# Nanobody variants against a DUF1508 protein

The target was a DUF1508 domain-containing protein from Pseudomonadaceae.

Target sequence: MPGWYEIKELSSGNRRVLLKNTAHGTLLETLAYPTQEAAEQAINSLRSSCAAVERYKRQMSPGGKNFFVIRDNTGAELLTSKLYDSEAAREQAIATIAQAGLSTELRKHA

Starting nanobody, numbered sequentially along the chain: QLQLVESGGGLVQAGGSMRLSCAASRNIVTFVTGWHRQAPGKQRELVAKIFRTATAYADSVKGRFTISRDNTKNTVYLQMNSLKVEDTAVYYCAADNASSDKTYWGQGTQVTVSS

In silico complex, binder last:
Amino acid sequence: MPGWYEIKELSSGNRRVLLKNTAHGTLLETLAYPTQEAAEQAINSLRSSCAAVERYKRQMSPGGKNFFVIRDNTGAELLTSKLYDSEAAREQAIATIAQAGLSTELRKHA
Amino acid sequence: QLQLVESGGGLVQAGGSMRLSCAASRNIVTFVTGWHRQAPGKQRELVAKIFRTATAYADSVKGRFTISRDNTKNTVYLQMNSLKVEDTAVYYCAADNASSDKTYWGQGTQVTVSS
């Protein structure tokens, strides 16, 4: 299911990128970036990375929860996911994100 | 928690240069870090900020000030060149956690530019 991106401006003046779809709402939220231009570049990096299986690093928290990190083509972290209760839930989220992240649509954040 | 300590401020003549440092109490890799300033009777304003390779500068300091960061020393720098009397202010180090919406502030360092 394709999704869309939003750029959320924080009170600090920094921006985060969100990836959303209709069925699930917010699928991802990135680290904060200092400028609109840096956030837009992060969207481009995320778009290319979401479909690239090798850019997902699967990890386990100290509390035993499943999560992942997405990296760009230089190895730099784009985001760390939320915690998932199972490997299956994490892998389902990754599959959804791989489809939604291909989107070229940028919507205004409410 | 994150503590920030500024140093390097003082008195300098117009046209001169000065370098401010901000030492962080822990690793700052995941923080958007920067400098703000507040002149007497004015509101605090952004001067510069940096995260990874992305920087932002206030228009009034572009081409004269350079922000940089050394993650191995947990330190943020502000190189100030071609200083003007209008640059006189208390300069504050700030760090915004890139993963949360929390800002940490230093105590400030006075920069005074005399004519």
């Amino acid at each position: 299911m394709p999704g869309w991106y939003e750029i959320k401006e924080l009170s600090s003046g920094n921006r985060r990128v969100l990836l959303k779809n209709t069925a699930h709402g917010t699928l991802l939220e990135t680290l904060a970036y200092p400028t609109q231009e840096a956030a837009e570049q992060a969207i481009n990096s995320l778009r290319s990375s979401c479909a690239a299986v090798e850019r997902y690093k699967r990890q386990m928290s100290p509390g035993g929860k499943n999560f992942f990190v997405i990296r760009d083509n230089t190895g730099a972290e784009l985001l760390t996911s939320k915690l998932y209760d199972s490997e299956a839930a994490r892998e389902q989220a990754i599959a959804t994100i791989a489809q939604a992240g291909l989107s070229t649509e940028l919507r205004k954040h409410a | 928690q994150l503590q920030l300590v500024e140093s390097g401020g003082g008195l300098v003549q117009a046209g001169g240069s000065m370098r401010l440092s901000c030492a962080a109490s822990r690793n700052i890799v995941t923080f958007v870090t920067g400098w703000h300033r507040q002149a007497p009777g004015k509101q605090r304003e952004l001067v510069a900020k940096i995260f990874r390779t992305a920087t932002a500068y206030a228009d009034s300091v572009k081409g004269r000030f350079t922000i940089s960061r050394d993650n191995t020393k947990n330190t943020v720098y502000l190189q100030m060149n071609s200083l003007k009397v209008e640059d006189t202010a208390v300069y504050y180090c700030a760090a915004d956690n890139a993963s949360s919406d929390k800002t940490y502030w230093g105590q400030g360092t006075q920069v005074t530019v005399s004519s």

All structures and changes in binding described here were predicted by computation, and none was measured in a laboratory.

## Design 1: F51L

The replacement F51L, in the nanobody's CDR2 loop, had a negative predicted effect. In the starting design, the phenylalanine ring lay against target residues L31, Y33 and P34. With leucine in its place, the nanobody could not be positioned on the target with confidence. Leucine is hydrophobic but smaller, and the starting interface may have had too little support elsewhere to do without the ring. The starting design was kept.

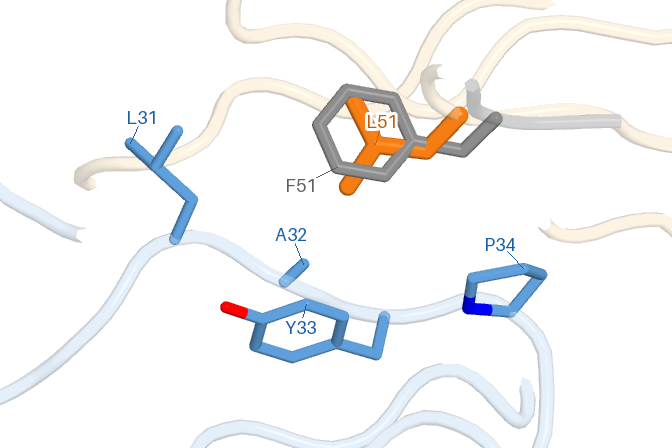
Close-up of F51L, with the old side chain in gray, the new one in orange and target residues L31, A32, Y33 and P34 in blue. Here and below, any dashes link polar atoms that lie close in one sampled model; some don't hold up in repeat predictions, and the text doesn't count them.

## Design 2: F51D

Placing aspartate at the same position, F51D, also had a negative predicted effect relative to the start. The ring's packing against target L31, Y33 and P34 gave way to an uncertain complex. Aspartate is short and charged, and removing it from water is costly unless polar partners compensate. It was probably a poor match for this largely nonpolar patch, and the starting sequence remained the best design so far.

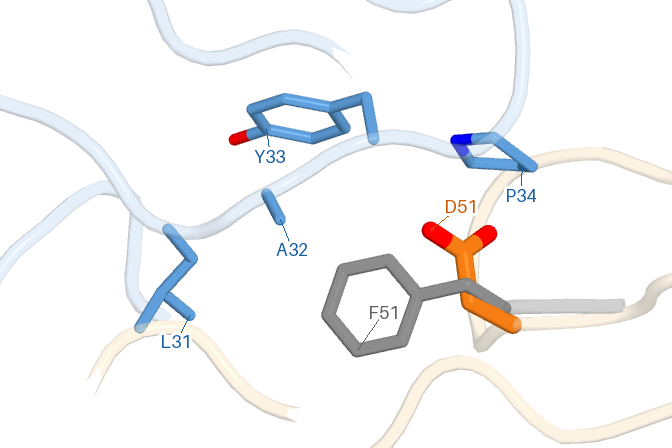
F51D, laid onto the earlier design's pose, beside target residues L31, A32, Y33 and P34.

## Design 3: S99Y

For S99Y, in CDR3, the predicted effect was positive. Serine had contributed only through its backbone, which formed a hydrogen bond to target R16. Tyrosine preserved that bond, while its side chain rested against target L31 and formed a hydrogen bond to target E77. A large ring tipped with a hydroxyl seemed well suited to a surface where a nonpolar residue lies near an acidic one. S99Y was carried forward.

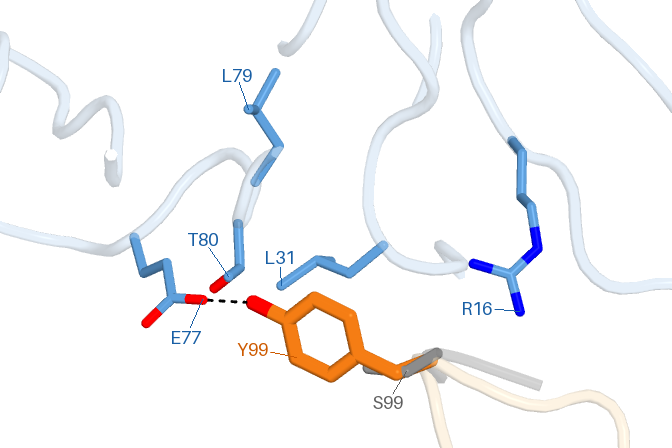
S99Y with target residues R16, L31, E77, L79 and T80.

## Design 4: F51L alongside Y99

F51L was next made in the design carrying Y99, where its predicted effect was positive. Leucine retained the packing against target Y33 and P34 but gave up phenylalanine's contact with L31. New packing appeared elsewhere: binder R52 met target A76, and binder Y99 reached target T30 and L79.

The same replacement had been unfavorable in design 1, and the two backgrounds differed only at position 99. One interpretation is that tyrosine, which also covered target L31, made the phenylalanine ring dispensable, so that a smaller residue could let the loops settle differently. The value of a replacement can thus depend on the rest of the interface. The combination of L51 and Y99 became the best design so far.

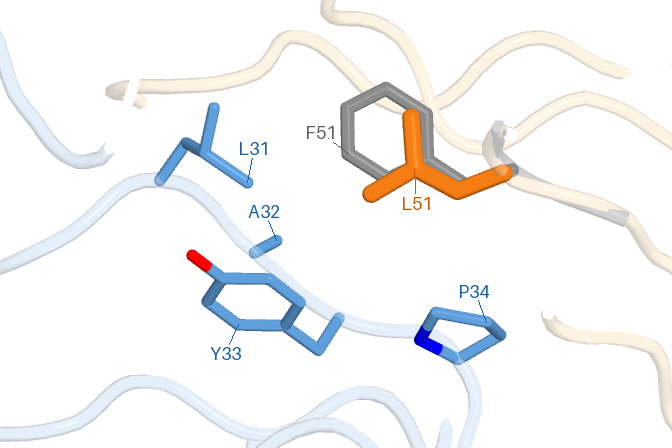
F51L with target residues L31, A32, Y33 and P34.

## Design 5: Y99F

Removing the tyrosine hydroxyl through Y99F had a strongly negative predicted effect. In the best design so far, binder Y99 lay against target T30, L31 and L79 and formed hydrogen bonds to E77 and the backbone of T80. Phenylalanine offers the same ring without the means to make those bonds, and the variant yielded no reliable binding arrangement. This suggested that the hydroxyl was important for anchoring CDR3. Tyrosine was retained.

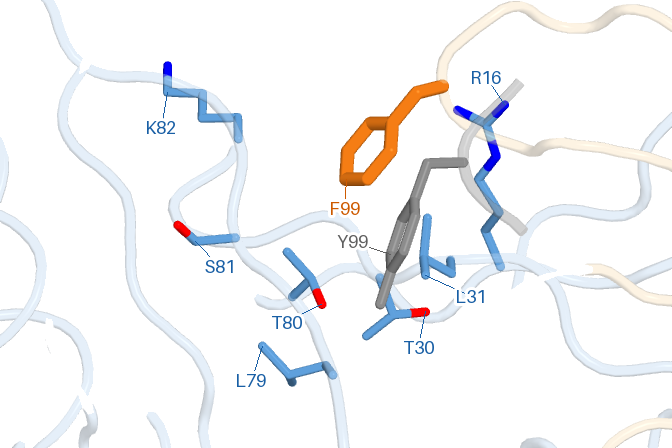
Y99F among target residues including R16, T30, L31, L79 and T80.

## Design 6: D96E

The predicted effect of D96E, in CDR3, was strongly negative. Aspartate had formed a hydrogen bond to target N14. Glutamate, longer by one methylene group, kept that bond, packed against N14 and also bonded to target S12. Elsewhere, binder A98 gained contact with target L31 and binder D101 formed a salt bridge with target R16, while binder Y99 lost contact with target T30.

These contacts did not readily explain so large a decline. The longer side chain may have displaced the loop, but in any case added contacts did not ensure a better design. D96 stayed.

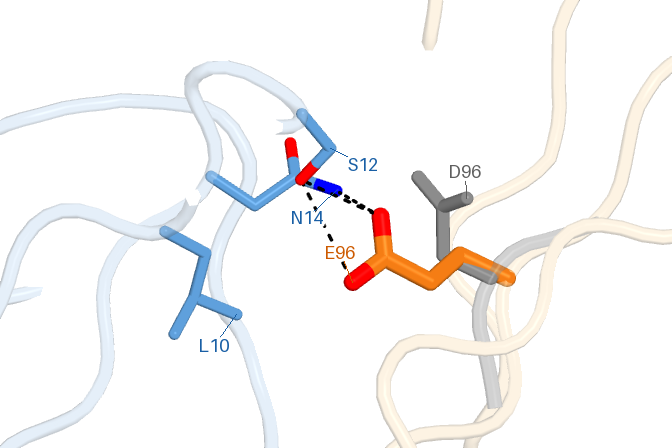
D96E near target residues L10, S12 and N14.

## Design 7: K49F

In CDR2, K49F produced a large negative predicted effect. Lysine had formed hydrogen bonds to target N14 and the backbone of P34, and had also lain against P34. This dual role suits a flexible hydrocarbon chain ending in an amino group. Phenylalanine is rigid and cannot supply the hydrogen bonds, which may be why the variant had no dependable placement on the target. The replacement was discarded.

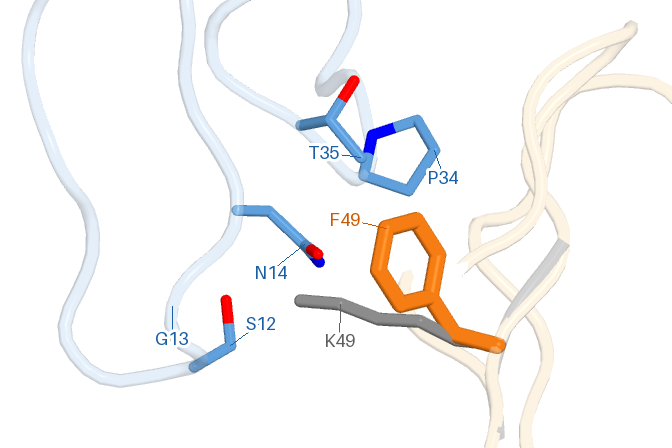
K49F, superimposed on the earlier design's pose, with target residues S12, G13, N14, P34 and T35.

## Design 8: Y99W

Y99W enlarged the aromatic side chain in CDR3, and the predicted effect was strongly negative. The modelled complex was too uncertain to show what replaced tyrosine's packing and its hydrogen bonds to target E77 and T80. Tryptophan can donate a hydrogen bond, but from a different position on a wider ring system, so it probably could not reproduce tyrosine's fit. The best design so far kept Y99.

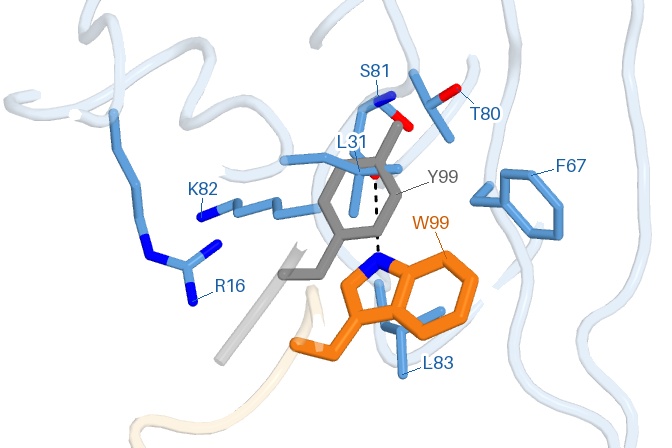
Y99W with target residues including R16, L31, F67, T80 and K82.

## Design 9: S100G

With S100G, in CDR3, the predicted effect was again strongly negative. The serine backbone had formed a hydrogen bond to target R16, whereas glycine only grazed that residue. The neighboring binder Y99 also lost its packing against target T30 and L79. Even a backbone contact can depend on the side chain, which influences the shape of the loop. Glycine's flexibility may have loosened this segment, and the replacement was not kept.

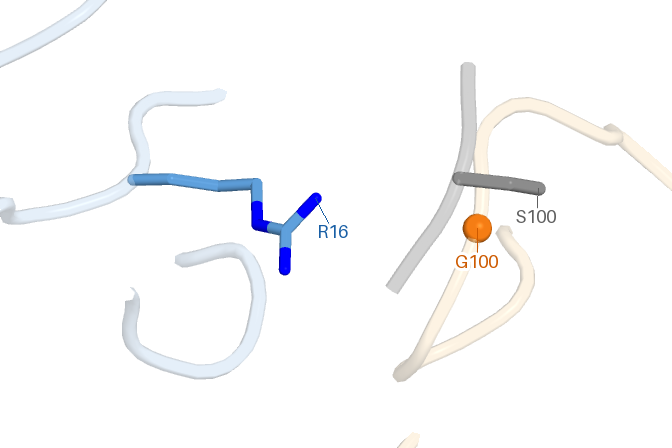
S100G beside target residue R16.

## Design 10: S100D

Introducing a charge at that position, S100D, likewise had a large negative predicted effect. Although aspartate can pair with arginine, no salt bridge to target R16 appeared, and serine's backbone hydrogen bond was reduced to a marginal contact. The main-chain hydrogen bond between binder A98 and target A32 disappeared as well. Together with the glycine result, this suggested that serine supported a loop shape that neither alternative maintained. S100 was retained.

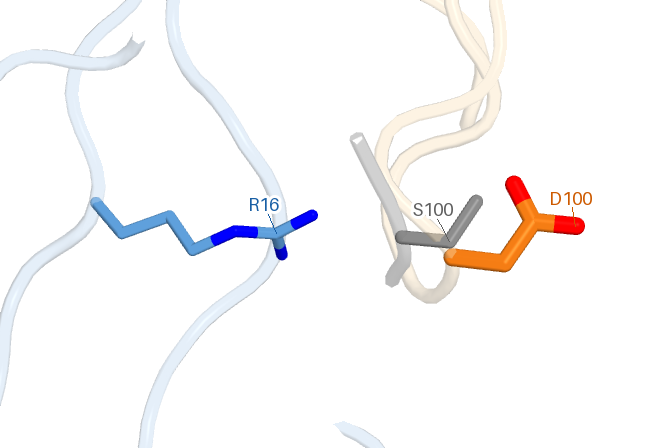
S100D beside target residue R16.

## Design 11: Y99H

The CDR3 replacement Y99H was strongly negative in its predicted effect. Where tyrosine had both packed and formed hydrogen bonds, histidine made only glancing contact with target R16, E77 and T80. Binder A98 gained packing against target L31 but lost its main-chain bond to target A32. Histidine is aromatic and polar, yet it was probably too short to reach tyrosine's partners effectively. The best design so far was unchanged.

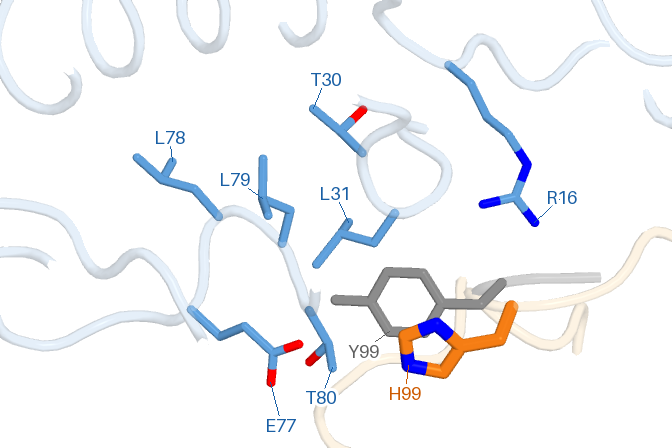
Y99H with target residues including R16, L31, E77, L79 and T80.

## Design 12: V32T

A large negative predicted effect followed V32T, in CDR1. The binder's valine had nestled against target N14, A32, Y33 and P34, while the threonine variant had no well-defined position on the target. The two side chains have nearly the same shape, but threonine carries a hydroxyl in place of a methyl group. A likely explanation is that this enclosed site offered the hydroxyl no suitable partner. Valine was kept.

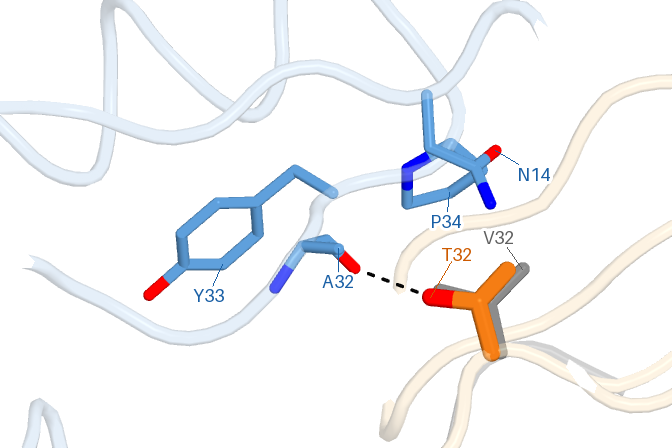
Binder replacement V32T with target residues N14, A32, Y33 and P34.

## Design 13: N97S

N97S shortened a polar side chain in CDR3, with a positive predicted effect. Asparagine had only brushed target R16, and serine made similarly faint contact with target R16 and A32. Direct contacts therefore did not account for the gain, although the smaller residue may have been easier to accommodate within the loop. S97 joined L51 and Y99 in the best design so far.

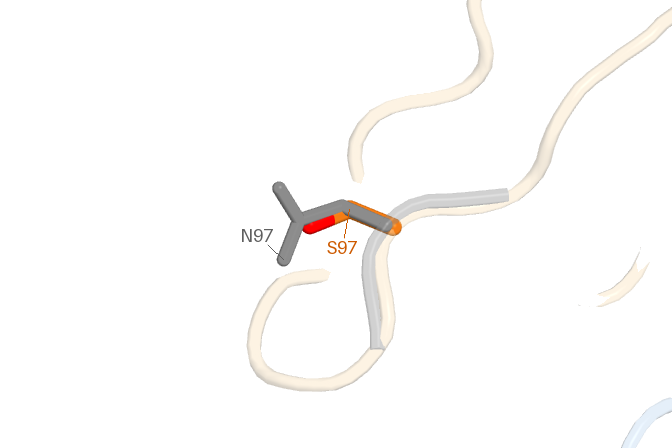
Close-up of N97S, with no target residue near enough to be drawn.

## Design 14: Y99S

Restoring the starting residue through Y99S had a strongly negative predicted effect. Tyrosine by then lay against target T30, L31, L79 and T80, with hydrogen bonds to E77 and the T80 backbone. With serine, no trustworthy complex was obtained. Serine has a hydroxyl without a ring, and phenylalanine a ring without a hydroxyl, so the two results together implied that this site needed both. Y99 remained in place.

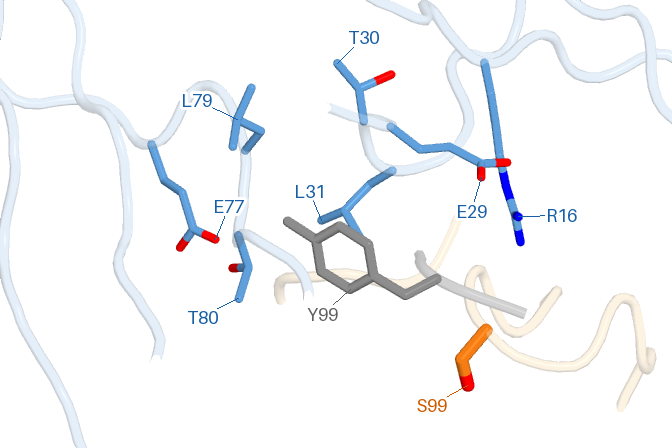
Y99S with target residues including T30, L31, E77, L79 and T80.

## Design 15: A98P

The predicted effect of A98P, in CDR3, was positive. Proline made the same backbone hydrogen bonds as alanine, to target R16 and to the main chain of target A32, so the contacts alone gave no explanation. Proline restricts backbone rotation while leaving its carbonyl free to accept hydrogen bonds. It may therefore have steadied a loop shape that already matched the target. A98P was carried forward.

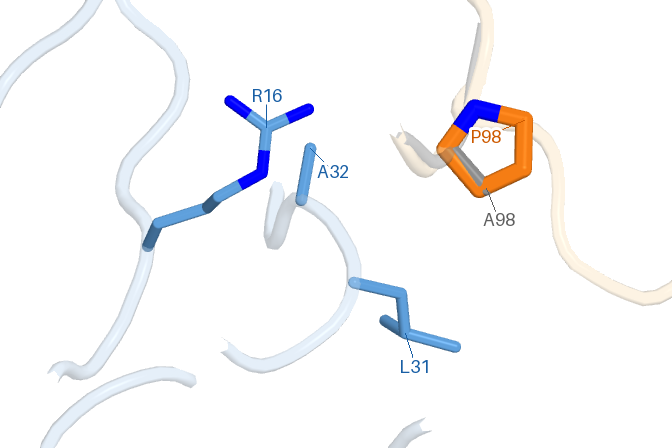
A98P with target residues R16, L31 and A32.

## Design 16: L51V

Shortening the CDR2 side chain through L51V gave a strongly negative predicted effect. Valine still touched target Y33 and P34, as leucine had, but binder V32 lost its packing against P34 and binder K49 lost its hydrogen bond to the P34 backbone. Valine branches closer to the main chain and may have shifted how this group of residues sat around the target's proline. Leucine was retained.

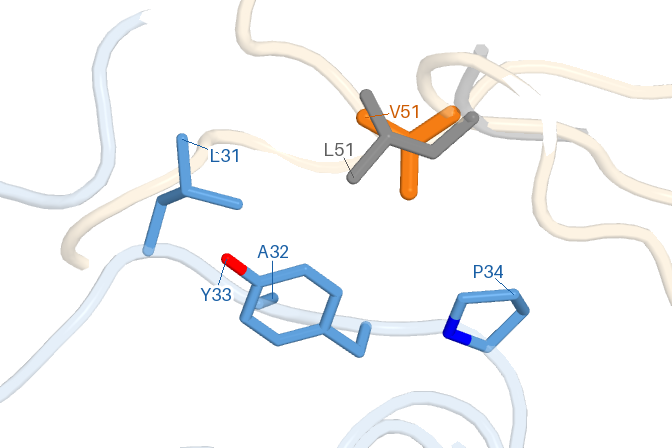
L51V with target residues L31, A32, Y33 and P34.

## The final design and the target's preferences

Design 15 was the best overall. It carried F51L, N97S, A98P and S99Y, whose combined predicted effect relative to the start was strongly positive, and its interface was modelled with confidence.

Final sequence: QLQLVESGGGLVQAGGSMRLSCAASRNIVTFVTGWHRQAPGKQRELVAKILRTATAYADSVKGRFTISRDNTKNTVYLQMNSLKVEDTAVYYCAADSPYSDKTYWGQGTQVTVSS

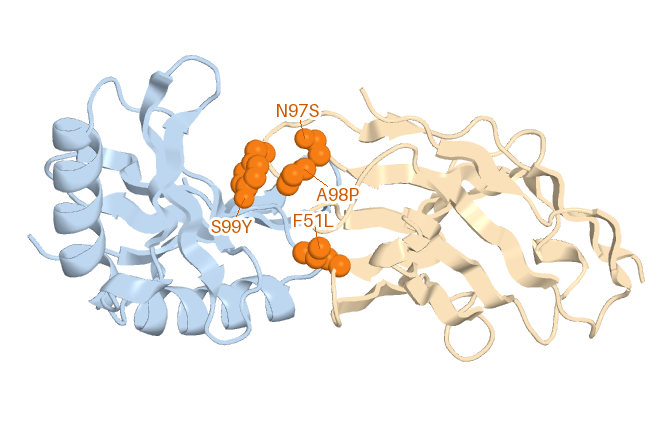
The whole final complex, with the target in pale blue, the binder in pale orange and the side chains that differ from the start as orange spheres.

The predictions favored tyrosine at binder position 99, with its ring against target T30, L31, L79 and T80 and its hydroxyl bonded to E77 and the T80 backbone. Phenylalanine, tryptophan, histidine and serine all fared far worse. Around it, the preferred CDR3 had aspartate at 96 to bond with target N14, serine at 97, and proline at 98 and serine at 100 to present backbone groups to target R16, with P98 also bonding to target A32.

Around target P34, the predictions favored nonpolar valine at binder position 32, lysine at 49 for both packing and hydrogen bonding, and leucine at 51, provided Y99 was present. Binder T30, R52 and A54 also contacted the target, but were not varied.

The changes to avoid, according to the predictions, were a hydroxyl at binder position 32, phenylalanine at 49, an acidic or shorter branched residue at 51, a longer acid at 96, glycine or aspartate at 100, and the loss of either tyrosine's ring or its hydroxyl at 99.